Mutations in a nanobody designed against Hyphomicrobium thioredoxin

The nanobody covered a largely helical surface of thioredoxin from Hyphomicrobium, where a hydrophobic patch of phenylalanine, methionine and leucine lay beside acidic glutamates. All structures and binding outcomes described here came from computation, and none was measured.

Target sequence: MLALASNAQAAELIMVRQTGCSWCALWDREIGPIYPVSDEGRFAPLRHIDLRAPLPSFITKPVTVTPTFILVEDDREIGRITGYPGETFFWGMLSEIFELSSFGQNKPS

Starting nanobody: QVQLVESGGGLVQAGGSLRLSCAASGSISRFLTIGWYRQAPGKQRELVAAIFRRRGTDYADSVKGRFTLSRDNAKNTVYLQMNSLKPEDTAVYYCNVQALDEYWGQGTQVTVSS

Predicted starting complex, target first:
Amino acid sequence: MLALASNAQAAELIMVRQTGCSWCALWDREIGPIYPVSDEGRFAPLRHIDLRAPLPSFITKPVTVTPTFILVEDDREIGRITGYPGETFFWGMLSEIFELSSFGQNKPS
Amino acid sequence: QVQLVESGGGLVQAGGSLRLSCAASGSISRFLTIGWYRQAPGKQRELVAAIFRRRGTDYADSVKGRFTLSRDNAKNTVYLQMNSLKPEDTAVYYCNVQALDEYWGQGTQVTVSS
Repeated sequence: MLALASNAQAAELIMVRQTGCSWCALWDREIGPIYPVSDEGRFAPLRHIDLRAPLPSFITKPVTVTPTFILVEDDREIGRITGYPGETFFWGMLSEIFELSSFGQNKPS
Repeated sequence: QVQLVESGGGLVQAGGSLRLSCAASGSISRFLTIGWYRQAPGKQRELVAAIFRRRGTDYADSVKGRFTLSRDNAKNTVYLQMNSLKPEDTAVYYCNVQALDEYWGQGTQVTVSS
């Protein structure tokens, strides 16, 4: 077994959503089943936050569009995707912000 | 700070071509995504073409094969070549750069008549 002293930092993908959001529903159908088993999803588990609920205090930029996806790591906002641009564009945008986190450093060689 | 200025819009006959330009006032070499969005009256804004820093260029199905997105790094400018234009391409086109912050141009009108 590897050493118990793991310093892996907690990362999450926050999905800001609201009731009746059709683009949120589309994301749930197209990406939702795949995300948890993707490399991105294993690195940064999805967390839902309602649009009207408070965001973590370290997130200082407001959210006014649902869905909005915010990659957070070590209590810092790494990047965000405002809106859902469809399946192909979403994965491209997600990859770009993930490369700014320790995900980009932890890729298998 | 980056300011984006679009140009090249106008009125064109169906089947025609236009080339949109987006000139950046500051460096965009640290971008994550550079793209063109469009918004027709009464419709939601949609992304039609994007350059990803690491993943290359991609297009919405509705414009694939007709539109080509490119950059000229020396001129700090992004282009959208639009060929075989259709009336449904009529919209205001916006340049967008996502970097540390997000930047938008003011938009340029494209009108395609039959």

Residues were numbered sequentially along each chain, without an antibody scheme. In the starting model, the binder's CDR2 met the target helix from Phe89 to Glu99, and CDR1 reached target Leu100. From the framework, Gln44 contacted target Trp23, and Leu47 rested against target Pro85 and Phe89. This design served as the first lead, and all mutations were made in the binder.

The first mutant combined R53V and R55H in CDR2. Both arginines had made backbone hydrogen bonds to target Glu96, and Arg55 had also bonded to target Ser95 while lying near the like-charged Lys107. The mutant greatly underperformed the current lead in silico and yielded no reliable binding pose. Removing two positive charges beside an acidic surface may have been responsible.

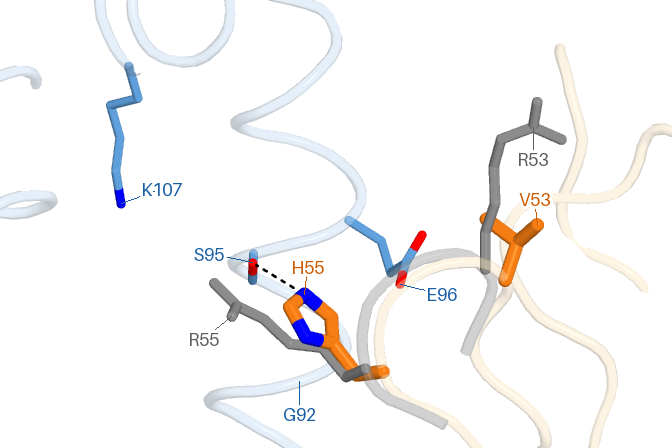
R53V and R55H are shown near target Gly92, Ser95, Glu96 and Lys107, with old side chains gray, new ones orange and target residues blue. Here and below, any dashes link polar atoms that lie close in one sampled model; the description keeps to bonds found in a majority of the models.

L32N and R55T replaced the CDR1 leucine that lay against target Leu100 and the arginine that engaged target Ser95 and Glu96. The pair was expected to reduce affinity sharply. The complex could not be modelled with confidence, perhaps because polar asparagine suited the leucine contact poorly, or because threonine lacked arginine's reach.

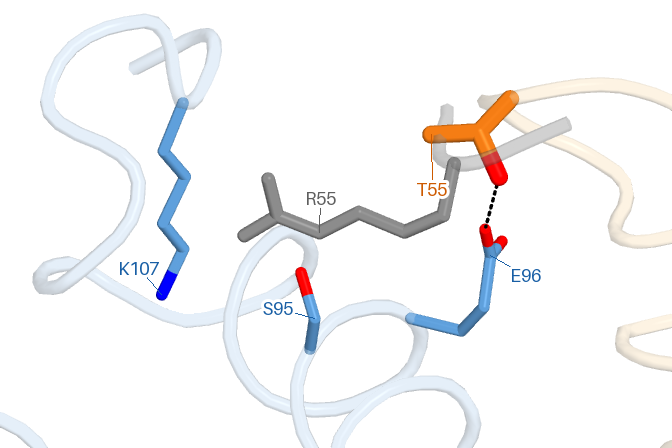
R55T is shown with target Ser95, Glu96 and Lys107.

F52L and Y59F altered two CDR2 aromatics. Phe52 had covered target Phe89, Gly92, Met93 and Glu96, whereas Tyr59 had only grazed Phe89. In silico, this mutant underperformed by a wide margin, and its placement was uncertain. Losing the broad ring at position 52 seemed the likelier cause, although neither mutation was tested alone.

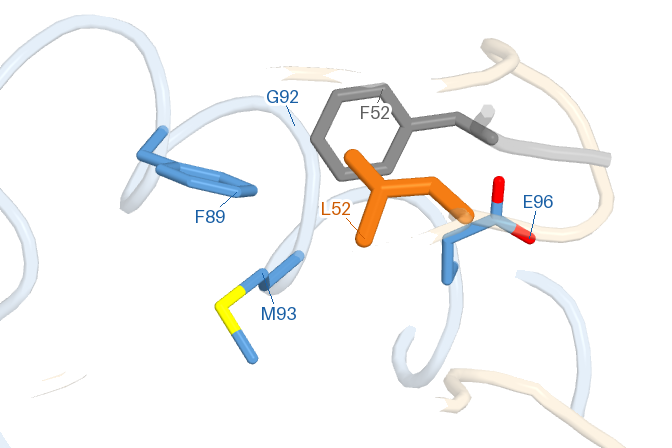
F52L is shown with target Phe89, Gly92, Met93 and Glu96.

Q98L changed a CDR3 glutamine that had no persistent contact with the target. A large reduction in affinity was expected. No dependable pose emerged, and the original contacts did not explain the result.

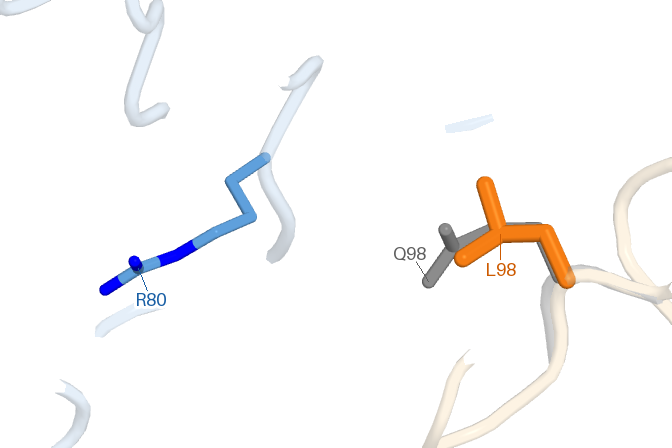
Q98L is shown beside target Arg80.

L32Y put an aromatic ring in place of the CDR1 leucine touching target Leu100. It underperformed the current lead severely in silico and left the binding mode unresolved. As a single mutation, it suggested that tyrosine was too bulky or too polar for this leucine-to-leucine contact.

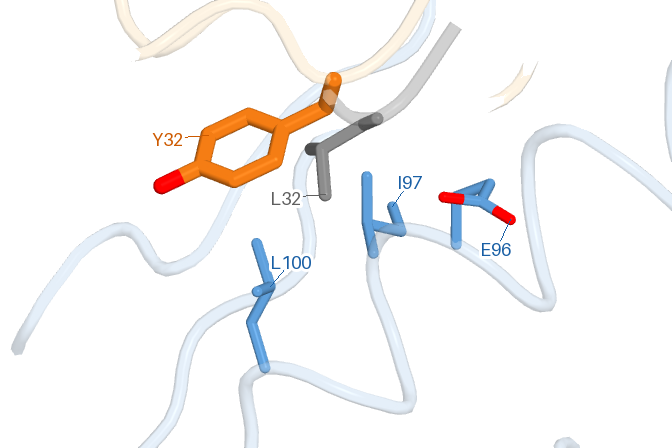
L32Y is shown with target Glu96, Ile97 and Leu100.

R30S and T33V were made together in CDR1, where Arg30 had no lasting target contact and Thr33 lightly brushed target Met93 and Glu96. The mutant outperformed the starting design in silico and became the current lead. Ser30 stayed clear of the target, and Val33 brushed the same residues, so the contacts offered little explanation. Valine may have suited the nonpolar methionine better, but either mutation could have contributed.

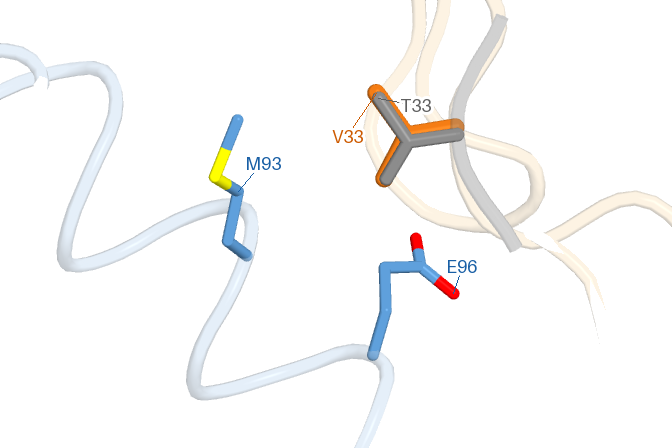
T33V is shown with target Met93 and Glu96.

A50K and D58R introduced long, positive side chains into CDR2. Ala50 had sat against target Phe89, and Asp58 had skimmed target Thr88 and Phe89. These mutations were expected to reduce affinity greatly. No convincing complex formed in the model, possibly because the space around Phe89 could not take the added bulk and charge.

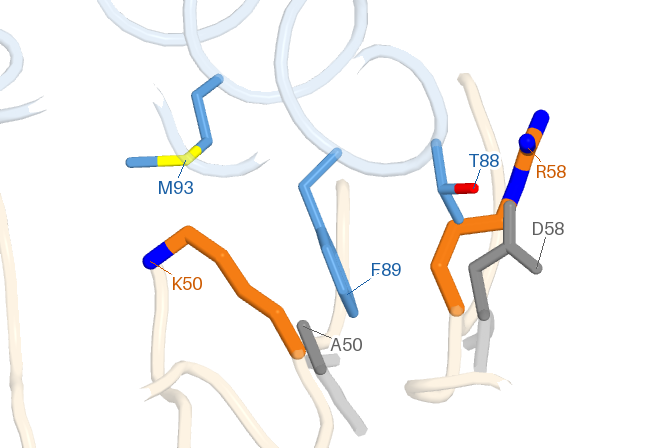
A50K and D58R are shown with target Thr88, Phe89 and Met93.

R54Y was paired with D58S in CDR2. Arg54 had lain against target Glu96 and Glu99, with a backbone hydrogen bond to the former, and Asp58 had been at the fringe of target Thr88 and Phe89. The pair underperformed in silico. Tyr54 kept the arginine's contacts, and binder Ser58 and Ala60 settled against Phe89, but binder Arg55 left target Gly92. Loss of positive charge near the glutamates may have outweighed the added packing.

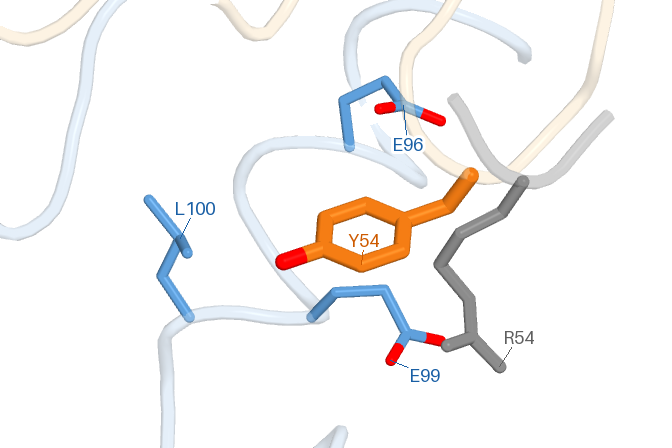
R54Y is shown with target Glu96, Glu99 and Leu100.

F52H and R54N replaced the ring spanning target Phe89, Gly92, Met93 and Glu96 and the arginine beside target Glu96 and Glu99. Expected affinity fell steeply, and the nanobody could not be placed reliably. Histidine probably offered too little hydrophobic surface, while asparagine supplied no charge to complement the glutamates, but their effects were not separated.

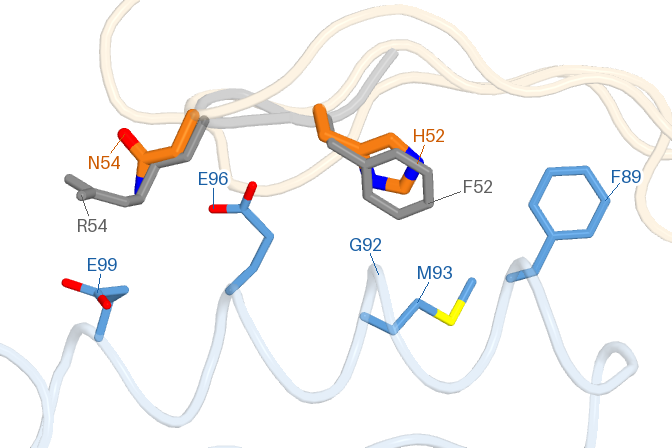
F52H and R54N are laid onto the earlier design's pose, with target Phe89, Gly92, Met93, Glu96 and Glu99.

L32F and Y59L changed the CDR1 contact with target Leu100 and a marginal CDR2 contact with target Phe89. The mutant heavily underperformed the current lead in silico. Phe32 reached target Glu96 and Ile97 as well as Leu100, Leu59 remained marginal, and binder Ala60 met Phe89. However, binder Arg53 lost its backbone hydrogen bond to Glu96. The larger ring may have disturbed the neighboring CDR2 despite touching more of the target.

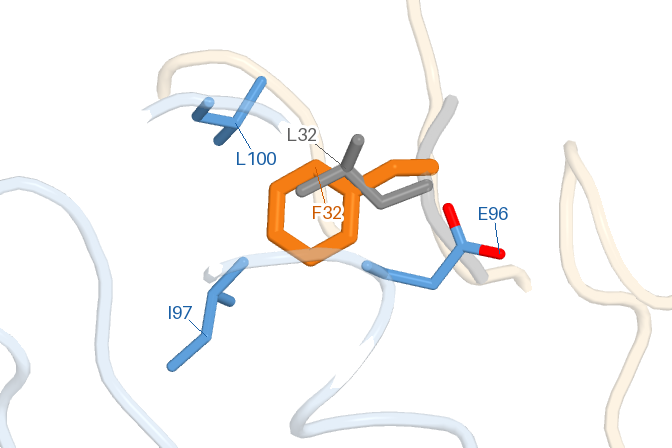
L32F is shown with target Glu96, Ile97 and Leu100.

A50T and R55G altered the CDR2 alanine against target Phe89 and the arginine that, in the current lead, lay along target Gly92 and Ser95. Together they were expected to cause a large reduction in affinity. No trustworthy pose was obtained. Branched threonine could have crowded Phe89, and glycine could have loosened the loop while removing its side-chain contacts.

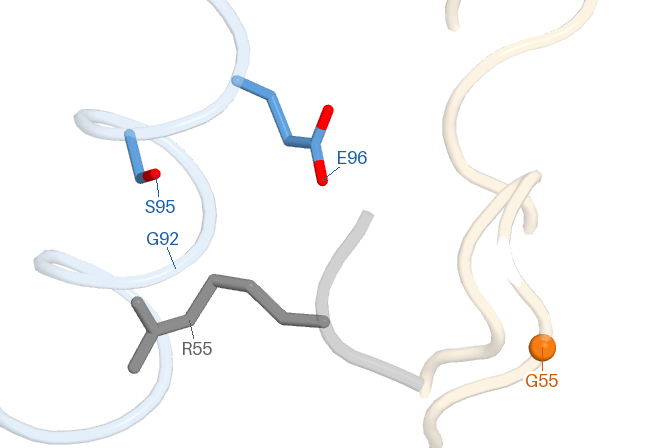
R55G is laid onto the earlier design's pose, with target Gly92, Ser95 and Glu96.

F52Y added a hydroxyl to the CDR2 ring covering target Phe89, Gly92, Met93 and Glu96. This mutation was expected to enhance affinity and was carried forward. Tyr52 retained all but the Phe89 contact, which binder Asp58 took up, while binder Arg53 lost its backbone hydrogen bond to Glu96. Tyrosine plausibly preserved the flat packing surface while adding a polar edge suited to this partly polar site.

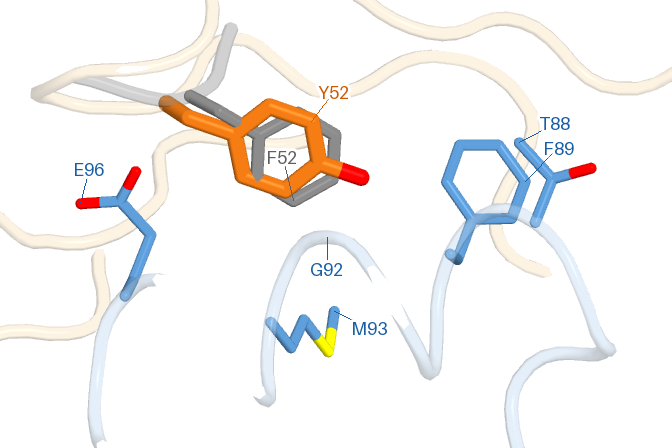
F52Y is shown with target Thr88, Phe89, Gly92, Met93 and Glu96.

V33Y and Y52W enlarged two residues that both rested on target Met93 in the current lead, with Tyr52 also touching target Gly92 and Glu96. In silico, the mutant underperformed. Both positions kept their contacts, Trp52 reached target Phe89, and binder Arg53 regained its bond to Glu96. Binder Arg55, however, lost its Gly92 contact and its backbone hydrogen bond to Glu96, suggesting that the added bulk shifted part of CDR2.

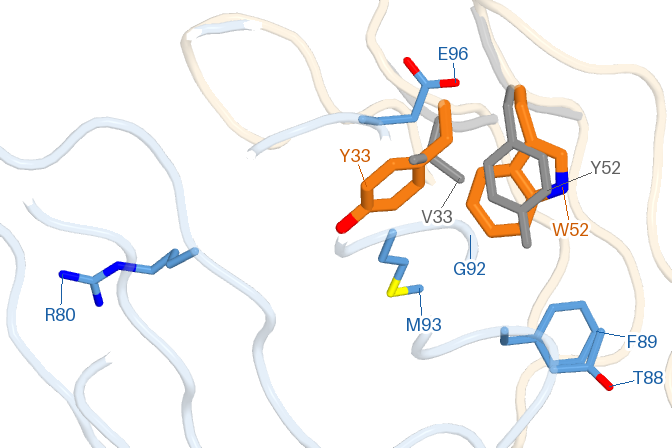
V33Y and Y52W are shown with target Arg80, Thr88, Phe89, Gly92, Met93 and Glu96.

Q98L and L100N were combined in CDR3. Gln98 had no sustained target contact, and the binder's own Leu100 made a backbone hydrogen bond to target Lys61. The mutant outperformed the current lead in silico and replaced it. Leu98 lightly touched target Arg80 and Ile97, Asn100 kept the bond to Lys61, and binder Arg55 lost contact with target Gly92. These small shifts did not explain the gain. Since Q98L alone had fared badly in the starting design, its effect apparently depended on L100N or on the mutations adopted in between.

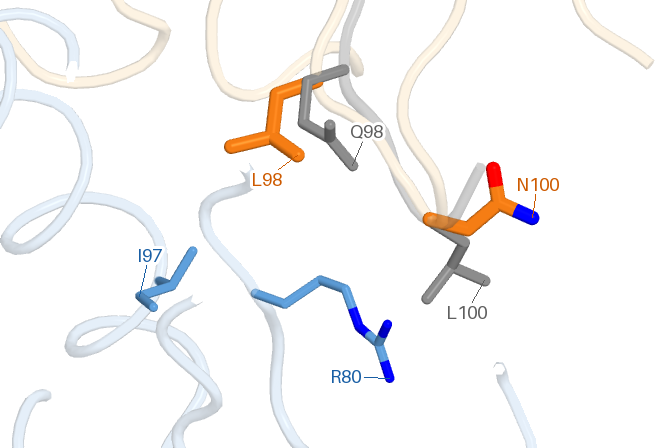
Q98L and L100N are shown with target Arg80 and Ile97.

Y52R and E102N replaced the CDR2 ring over target Gly92, Met93 and Glu96 and a CDR3 glutamate that just reached target Thr82. A much reduced affinity was expected, and no pose could be assigned confidently. Flexible, charged arginine was probably a poor substitute for a ring over methionine, even with Glu96 nearby, though E102N may also have contributed.

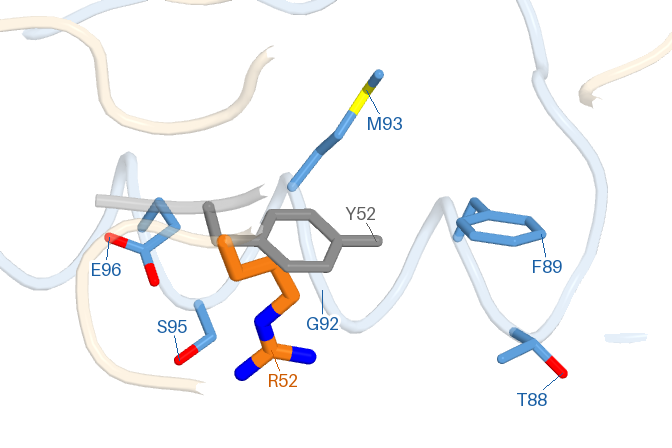
Y52R is shown with target Thr88, Phe89, Gly92, Met93, Ser95 and Glu96.

R53K and T57S were both made in CDR2. In the current lead, Arg53 again made a backbone hydrogen bond to target Glu96, and Thr57 had no regular target contact. The mutant performed comparably in silico and was not adopted. Lys53 only grazed Glu96, and binder Asn100 lost its bond to target Lys61, while binder Gln44 gained a hydrogen bond to target Trp23. The retained charge and offsetting contacts may have accounted for the even result.

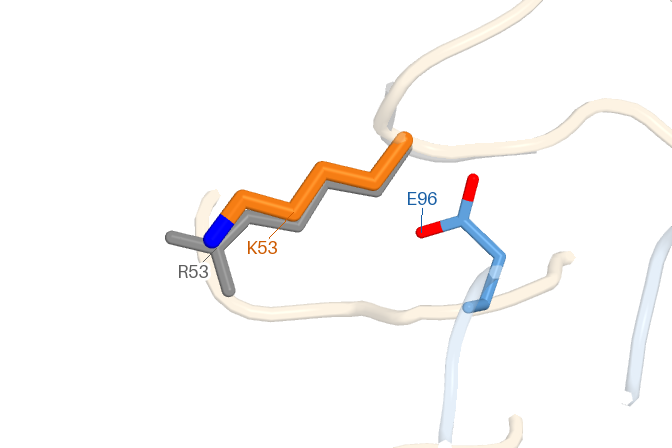
R53K is shown beside target Glu96.

The best design overall carried R30S, T33V, F52Y, Q98L and L100N. It greatly outperformed the starting nanobody in silico, and its interface was predicted with confidence.

Final nanobody: QVQLVESGGGLVQAGGSLRLSCAASGSISSFLVIGWYRQAPGKQRELVAAIYRRRGTDYADSVKGRFTLSRDNAKNTVYLQMNSLKPEDTAVYYCNVLANDEYWGQGTQVTVSS

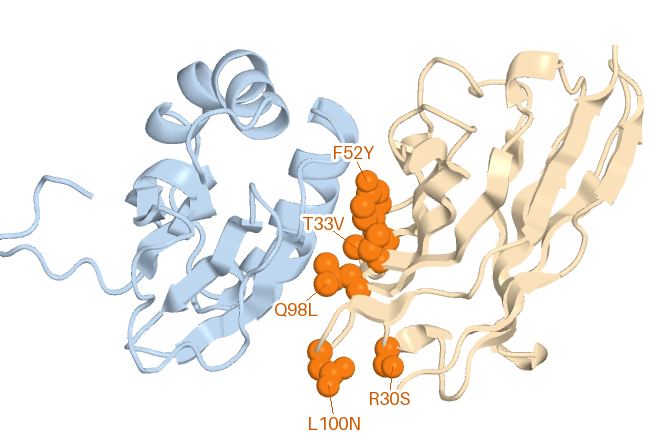
The final complex is shown with the target pale blue, the binder pale orange and side chains that differ from the start as orange spheres.

Taken together, the predictions favored a binder that held CDR2 closely against the target helix. Binder position 52 did best with a six-membered aromatic ring over target Gly92, Met93 and Glu96, and tyrosine there was the only gain traced to a single mutation. Leucine was preferred at binder position 32, against target Leu100, and valine fitted at position 33, beside target Met93. A small alanine at position 50 joined binder Leu47, Asp58 and Ala60 around target Phe89. Positive side chains were favored at binder positions 53 to 55, near target Glu96 and Glu99, with lysine tolerated at 53. At the margins, binder Gln44 met target Trp23, while binder Asn100 and Asp101 held target Lys61 through a backbone hydrogen bond and a salt bridge, respectively.

The predictions disfavored mutants with aromatic or polar residues at binder position 32, larger residues at 50, replacements for Arg54 or Arg55, or leucine, histidine, arginine or tryptophan at 52. Most of that evidence came from paired mutations, so the individual preferences remained inferences. Larger rings added contacts without improving predicted affinity, which suggested that this surface called for side chains of matching size and charge.